# Residue replacements in a minibinder against a Geomicrobium AtuA-like protein

The target was an AtuA-like ferredoxin-fold domain-containing protein from an unclassified Geomicrobium. Its binding site lay mainly on beta strands, with adjoining loop and helical residues, and presented both polar and hydrophobic side chains.

Target sequence: MKTIRLHEVAHARAGDKGEDTTISVFLYDDTYYDQIVEQIGAEQVRAHFTGIASGVVECFLLPQLAAVHYVIRGTRKGGVAAALELDAHGKSLGWHLLQMHVKL

Starting binder, 86 residues: NVSKEDQARQQIFLEMLADLFPDIPKYEEMVQSDDIEAVIEYVGDVINDESAVKEILSRTKDPDDKAVLIKLIPVLRDFIKKYNAQ

Modelled complex:
């Protein structure tokens, strides 16, 4: 079993939805889709965004696209998230998610 | 009447389509008006037009974005086909 960074197997696109952030994660291929997505569920992403987001994380599986879509609540309400927004708004949060580790 | 889960999936799909087709000018209004049929019809016309697809790919400069679009094109065509068959 090998530990990798999510960016080694996936691309992410971030978007704005009011006070929230949406992030779509697209795997480059679907070979390990089920194994990967069980390690980046809503709770794991919520923990990874501690101090960045104030609210819940919703996770939606899109296996037809080899993708996972997240709605991350409260990323635009200031605090630590505001500091990240100043550096690279939205795109910085997608890259932050891609820093998660998964075991293959 | 559409379930909460189905509404969330439709919303996610529309958000991803807006990223692929930036010429959809009323994305938020279409979602709020439940005019998903109009969006699906427009996207279907574009994604099944090889000239339009080539134009979208040619204007996509980020190589990771381009790779995602290339992989998504056949998946979107299949989604549109299945959506229209129900």

The binder faced the site with helices 1 and 5. Every replacement was made in the binder, and each variant was built from and compared with the running best, initially the starting design. All structures and changes in binding were computed, not measured.

## Aspartate 19 to glutamate, aspartate 64 to glutamate, aspartate 65 to leucine and valine 68 to alanine

Binder Asp19 in helix 1 and Asp65 in helix 5 formed salt bridges with target Arg13. Target His11 hydrogen-bonded to binder Asp65 and lay against binder Asp64, while binder Val68 rested on target Phe26.

Against the running best, this variant was predicted to bind worse. No reliable binding arrangement emerged, so its contacts were unknown. Removing the charge at position 65 may have contributed, but the replacements could not be judged separately.

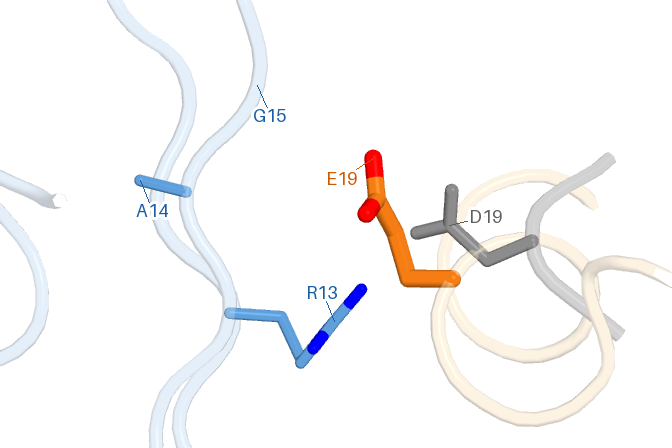
Aspartate 19 to glutamate near target Arg13, Ala14 and Gly15, with the old side chain gray, the new one orange and target residues blue. Dashes in these pictures mark polar contacts in a single prediction; the description keeps to bonds found in a majority of the models.

## Glutamine 11 to methionine, glutamate 15 to tyrosine and lysine 71 to glutamate

In helix 1, binder Gln11 grazed target Lys17, and binder Glu15 formed a salt bridge with it. Binder Lys71, in helix 5, brushed target Leu27 and Tyr28.

The prediction indicated that these replacements likely disfavored complex formation. The binder could not be placed with confidence. Losing the charge that complemented target Lys17 was one possible cause.

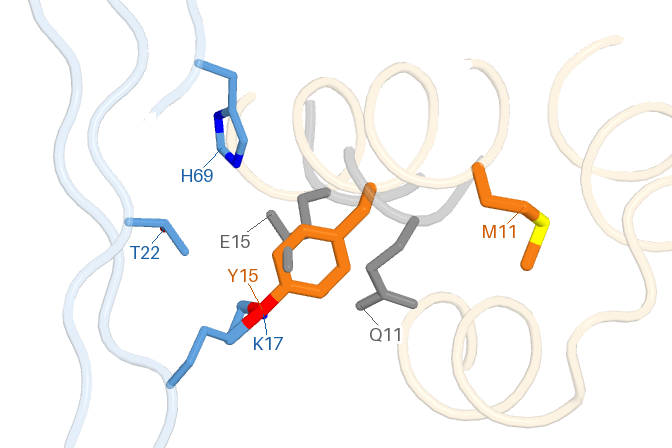
Glutamate 15 to tyrosine and glutamine 11 to methionine, with target Lys17, Thr22 and His69.

## Aspartate 19 to asparagine, glutamate 28 to arginine and valine 75 to leucine

Binder Asp19 paired with target Arg13, and binder Val75, in helix 5, lay against target Gln64 and Leu65. Binder Glu28, in helix 2, had no persistent target contact.

The computed change in binding was an increase, and this variant became the running best. Asn19 gave up the salt bridge but lay against target Arg13, made a backbone hydrogen bond with it, and hydrogen-bonded to target Thr22 and Ser24. Leu75 contacted target Leu65, and Arg28 found no steady partner. Binder Glu15, Leu20 and Val68 gained packing against target Lys17, Phe26 and Tyr28, respectively. An amide both donates and accepts hydrogen bonds, which plausibly suited the target's hydroxyl groups, although this variant did not isolate Asn19.

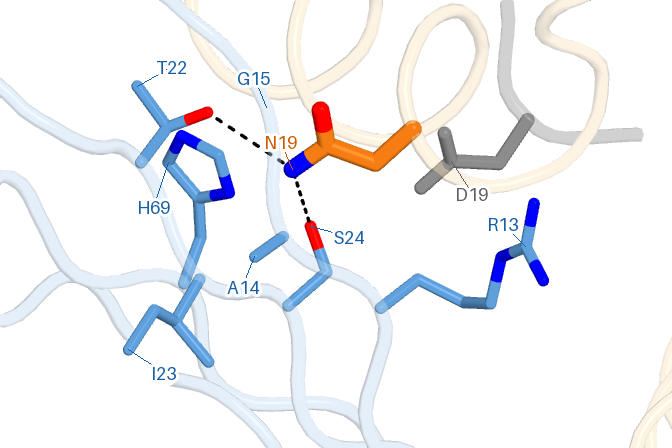
Aspartate 19 to asparagine near target Arg13, Thr22 and Ser24, with the old binder superimposed on the new pose.

## Leucine 76 to methionine

Binder Leu76, in helix 5, rested against target Leu65.

Methionine appeared to compromise predicted binding and was not kept. It only grazed target Leu65, while binder Met16 lost contact with that residue and gained one with target His69. Branched leucine probably filled this hydrophobic spot better than flexible methionine.

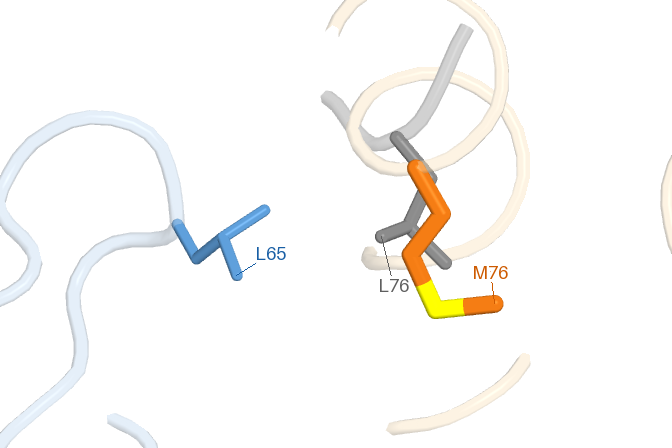
Leucine 76 to methionine, with target Leu65.

## Asparagine 19 to threonine

Binder Asn19 lay against target Arg13 and made hydrogen bonds with target Arg13, Thr22 and Ser24.

The threonine variant looked like a large step backward in predicted binding and yielded no trustworthy pose. Being shorter and branched near the backbone, threonine probably could not reach the same partners. Asn19 was retained.

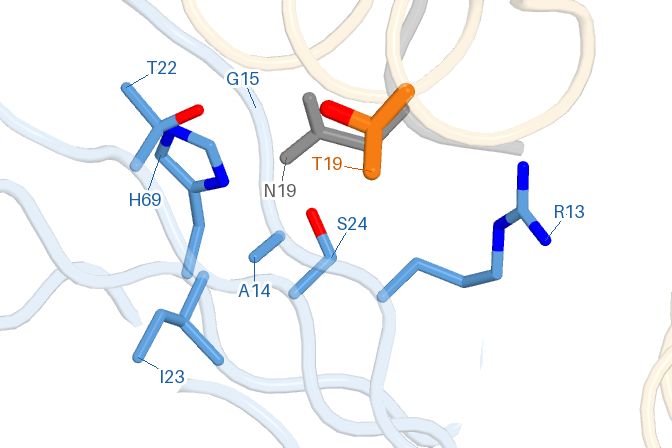
Asparagine 19 to threonine, with target Arg13, Thr22 and Ser24.

## Proline 22 to leucine, aspartate 65 to methionine, leucine 75 to asparagine and leucine 76 to phenylalanine

Binder Pro22, in a loop, lightly touched target Arg13. Binder Asp65 hydrogen-bonded to target His11 and paired with target Arg13, while both leucines contacted target Leu65.

Modelled binding was far worse than for the running best, and the complex could not be modelled reliably. The variant removed a charge partner, put a polar group beside a target leucine and added aromatic bulk, any of which might have been costly.

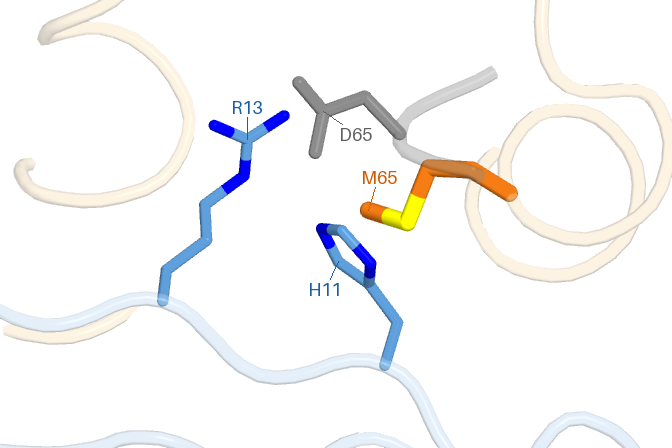
Aspartate 65 to methionine, with target His11 and Arg13.

## Phenylalanine 13 to leucine

Binder Phe13, in helix 1, leaned on target Leu65.

By the prediction, leucine likely left complex formation about unchanged, and it was not carried forward. Leu13 scarcely reached target Leu65, while binder Lys71 gained a hydrogen bond to the backbone of target Tyr28. The weakened contact may have been minor or offset by that bond.

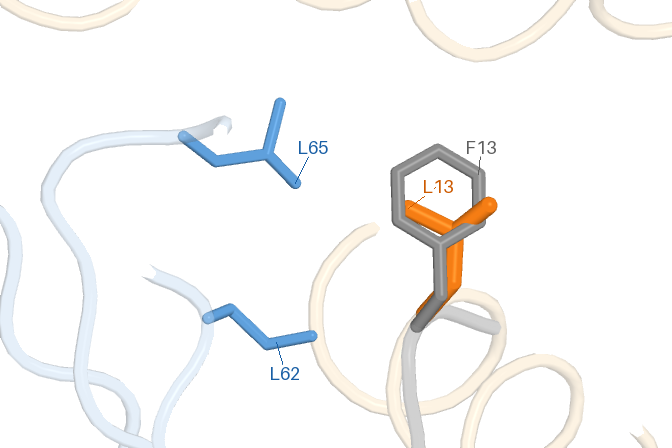
Phenylalanine 13 to leucine, with target Leu62 and Leu65.

## Valine 2 to methionine, tyrosine 27 to leucine, isoleucine 47 to valine and serine 58 to glutamate

These binder residues sat in a loop and in helices 2, 3 and 4, respectively. None consistently touched the target.

Predicted binding increased, and all four replacements entered the running best. The new residues also lacked steady target contacts, but binder Ile12 now met target Leu62, and binder Pro22 settled against target Arg13. A small adjustment of the fold was possible, though the contacts did not identify a responsible replacement.

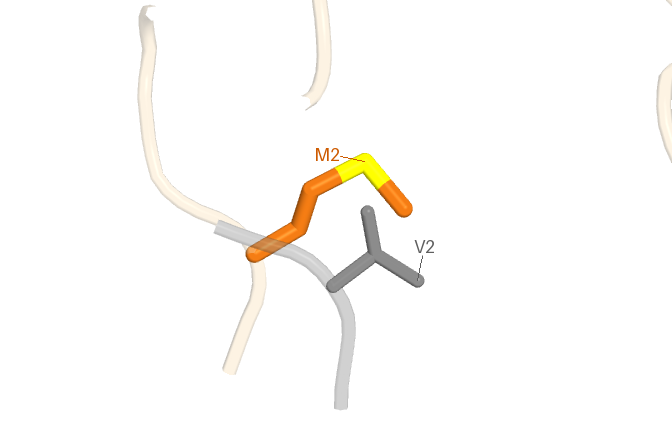
Valine 2 to methionine, with no target residue close enough to be drawn.

## Phenylalanine 13 to methionine

Binder Phe13 still rested on target Leu65.

In the calculation, methionine appeared to weaken binding, so phenylalanine stayed. Met13 kept the contact, but binder Asn19 lost its packing against target Arg13 and a hydrogen bond to the backbone of target Gly15. The cost may therefore have arisen farther along helix 1.

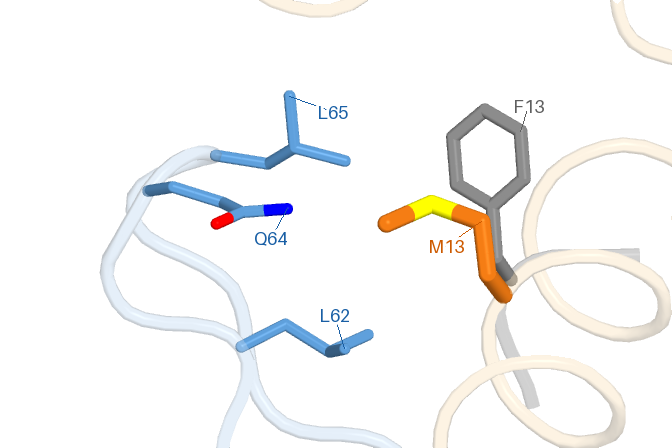
Phenylalanine 13 to methionine, with target Leu62, Gln64 and Leu65.

## Glutamate 15 to aspartate

Binder Glu15 lay along target Lys17, formed a salt bridge with it and hydrogen-bonded to target His69.

Aspartate looked like an even trade in predicted binding and was not adopted. It preserved both interactions with target Lys17 but lost the bond to target His69, and binder Asn19 lost its bond to target Gly15. This suggested that charge mattered more here than length.

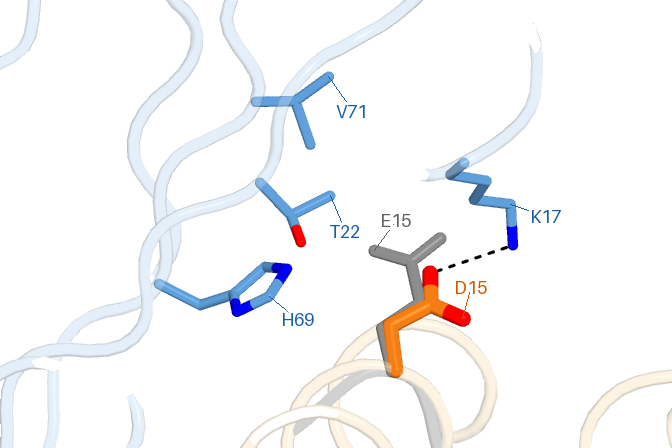
Glutamate 15 to aspartate, with target Lys17, Thr22 and His69.

## Asparagine 19 to aspartate

Binder Asn19 hydrogen-bonded with target Arg13, Gly15, Thr22 and Ser24. This replacement restored the starting residue alone.

Relative to the running best, predicted binding was far worse, and no dependable pose was found. Aspartate is nearly the same size as asparagine, but its charged side chain cannot donate hydrogen bonds and is costly to withdraw from water. The result supported a role for Asn19 in the earlier gain.

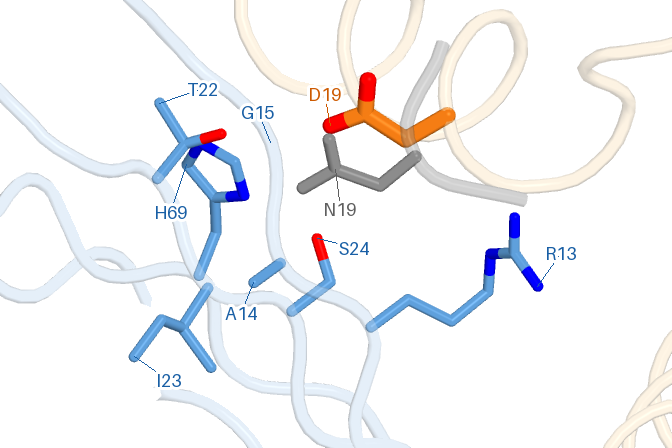
Asparagine 19 to aspartate, with target Arg13, Gly15, Thr22 and Ser24.

## Glutamate 15 to tyrosine, aspartate 64 to threonine and phenylalanine 79 to leucine

Binder Glu15 engaged target Lys17 and His69. In helix 5, binder Asp64 touched target His11 and hydrogen-bonded to target Tyr28, while binder Phe79 lay against target Gln64.

Together, the replacements were predicted to strongly disfavor complex formation. Tyr15 still touched target Lys17, and Thr64 touched target His11 and Tyr28, but the salt bridge and hydrogen bonds at these positions were gone. Leu79 made no lasting contact, and binder Phe13, Pro22 and Asp65 lost packing. New polar links from binder Arg28 and Gln32 to target Asp16, and from binder Asp34 to target Lys17, apparently did not compensate.

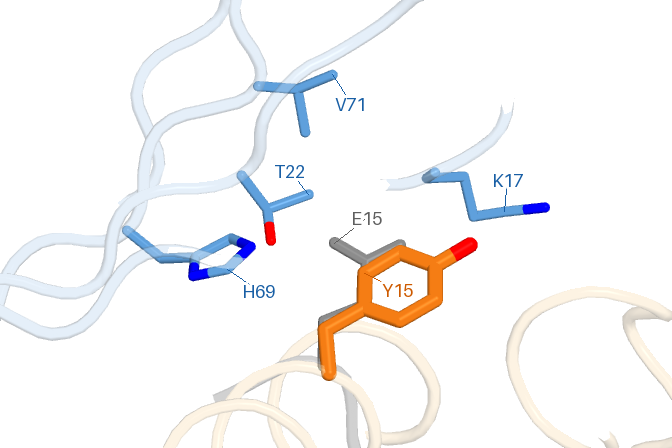
Glutamate 15 to tyrosine, with target Lys17, Thr22 and His69.

## Glutamate 15 to arginine

This replacement reversed the charge of binder Glu15, the partner of target Lys17 and His69.

Arginine appeared to impair modelled binding and was discarded. It placed a positive charge near target Lys17, and binder Asn19 lost its bond to target Gly15. Exchanging attraction for repulsion was the likely cause, consistent with the tolerance of aspartate.

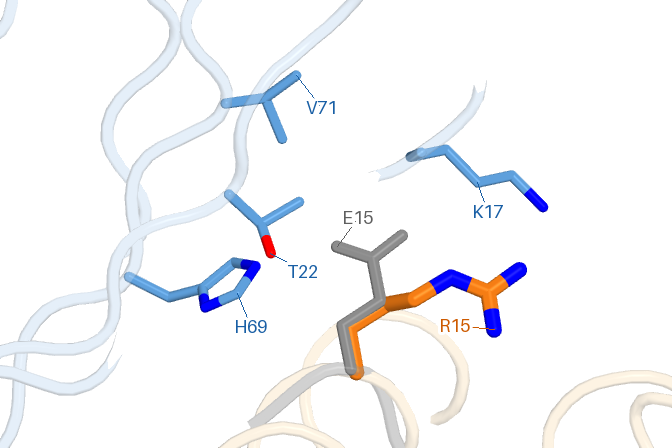
Glutamate 15 to arginine, with target Lys17, Thr22 and His69.

## Glutamine 10 to leucine

Binder Gln10 sat in helix 1 without a stable target contact.

The leucine variant looked like a large improvement in predicted binding and became the running best. Leu10 had no steady target partner either, but nearby contacts changed. Binder Phe13 moved from target Leu65 to Leu62, and binder Glu15 and Met16 gained packing against target Thr22 and Ser24, respectively. Target Arg13 lost a backbone hydrogen bond from binder Asn19 and its contact with binder Pro22. Leucine may have stabilized or repositioned helix 1, although the contacts alone did not explain the size of the gain.

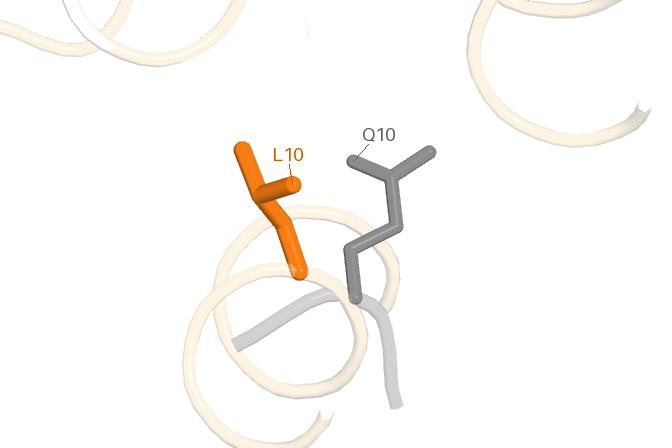
Glutamine 10 to leucine, with no target residue close enough to be drawn.

## Methionine 2 to valine, leucine 10 to methionine, asparagine 19 to aspartate and leucine 75 to valine

Binder Met2 and Leu10 had no regular target contacts, and binder Leu75 touched target Gln64 and Leu65. Binder Asn19 lay against target Arg13 and Ala14 and hydrogen-bonded to target Thr22, Ser24 and the backbone of Arg13 and Gly15.

Computed binding was far worse than for the running best. Val75 kept both partners, and Val2 and Met10 gained none. Asp19 retained most neighbors but lost the bond to target Ser24. Binder Leu20 also left target Phe26, and binder Asp62 lost a salt bridge with target Arg13. Aspartate was a plausible cause given its earlier effect alone, but losing Leu10 could also have mattered.

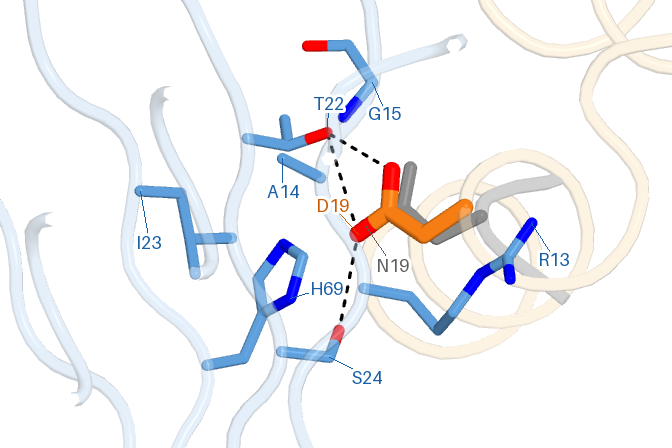
Asparagine 19 to aspartate, with target Arg13, Ala14, Gly15, Thr22 and Ser24.

## Isoleucine 36 to valine, glutamate 41 to lysine and serine 51 to aspartate

Binder Ile36 and Glu41 in helix 3, and Ser51 in helix 4, made no sustained target contact.

The replacements were predicted to leave complex formation essentially unaffected and were not kept. The new side chains likewise stayed off the interface, which probably explained their tolerance.

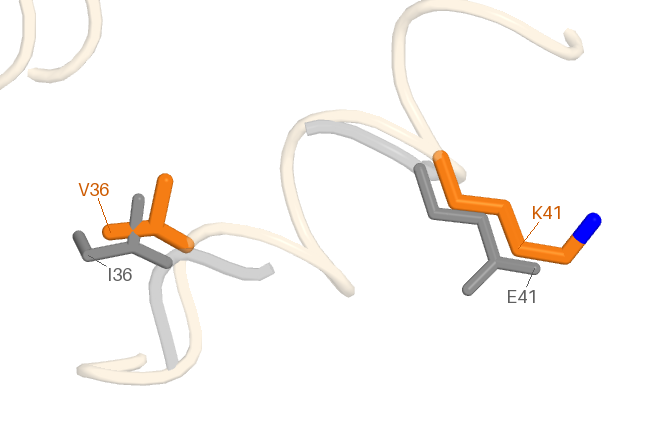
Isoleucine 36 to valine and glutamate 41 to lysine, with no target residue close enough to be drawn.

## Phenylalanine 13 to methionine, alongside Leu10

Binder Phe13 now rested on target Leu62.

Methionine appeared neutral for predicted binding, and the running best stood. Met13 only brushed target Leu62, and binder Leu20 lost contact with target Phe26. Binder Asn19 kept its contacts this time, which may explain why the same replacement had been costlier before.

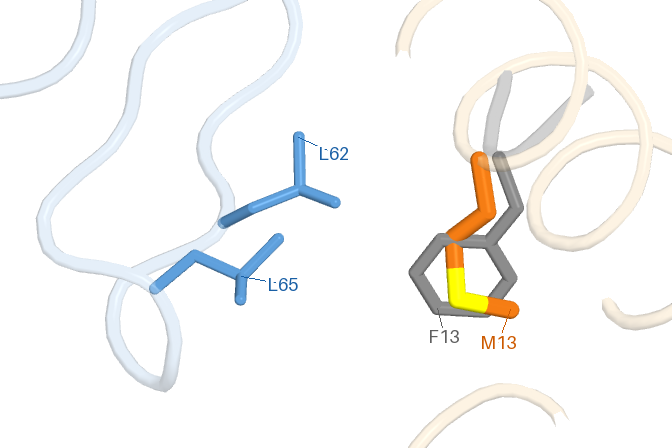
Phenylalanine 13 to methionine, with target Leu62 and Leu65.

## The final design and what the predictions favored

The best design overall was the glutamine 10 to leucine variant, which also carried Met2, Asn19, Leu27, Arg28, Val47, Glu58 and Leu75. It was predicted to bind far better than the starting design, with a confidently modelled interface.

Final sequence: NMSKEDQARLQIFLEMLANLFPDIPKLREMVQSDDIEAVIEYVGDVVNDESAVKEILERTKDPDDKAVLIKLIPLLRDFIKKYNAQ

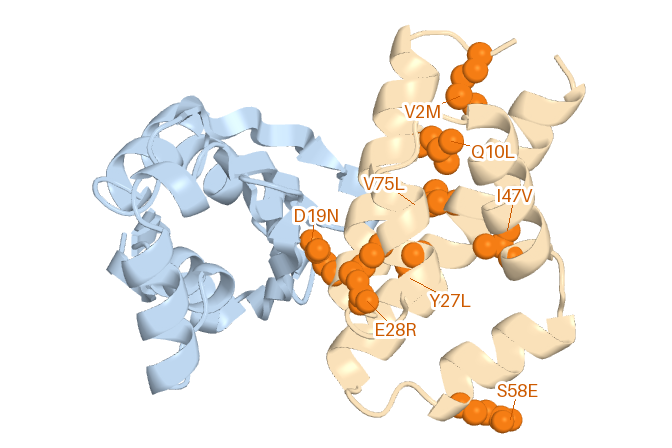
The final complex, with the target pale blue, the binder pale orange and side chains that differ from the start as orange spheres.

The predictions favored a neutral amide at binder position 19, where asparagine bonded to target Thr22, Ser24 and the backbone of Arg13 and Gly15. They also favored an acid at position 15, either glutamate or aspartate, opposite target Lys17. Binder Asp62 and Asp65 paired with target Arg13, and binder Asp64 lay against target His11 and Tyr28, although none of these aspartates was tested alone.

Hydrophobic side chains carried the rest of the modelled interface. Binder Ile12, Phe13, Met16 and Leu20 covered the surface formed by target Phe26, Phe60, Leu62, Leu65 and His69. From helix 5, binder Val68 met target Phe26, while binder Leu72 and Leu75 met target Leu65. Leucine was preferred over methionine at position 76, and strongly over glutamine at position 10 despite making no steady target contact.

The predictions argued against aspartate or threonine at binder position 19, a positive charge at position 15, and combinations that removed the acids facing target His11, Arg13 and Lys17. At position 13, neither leucine nor methionine improved on phenylalanine.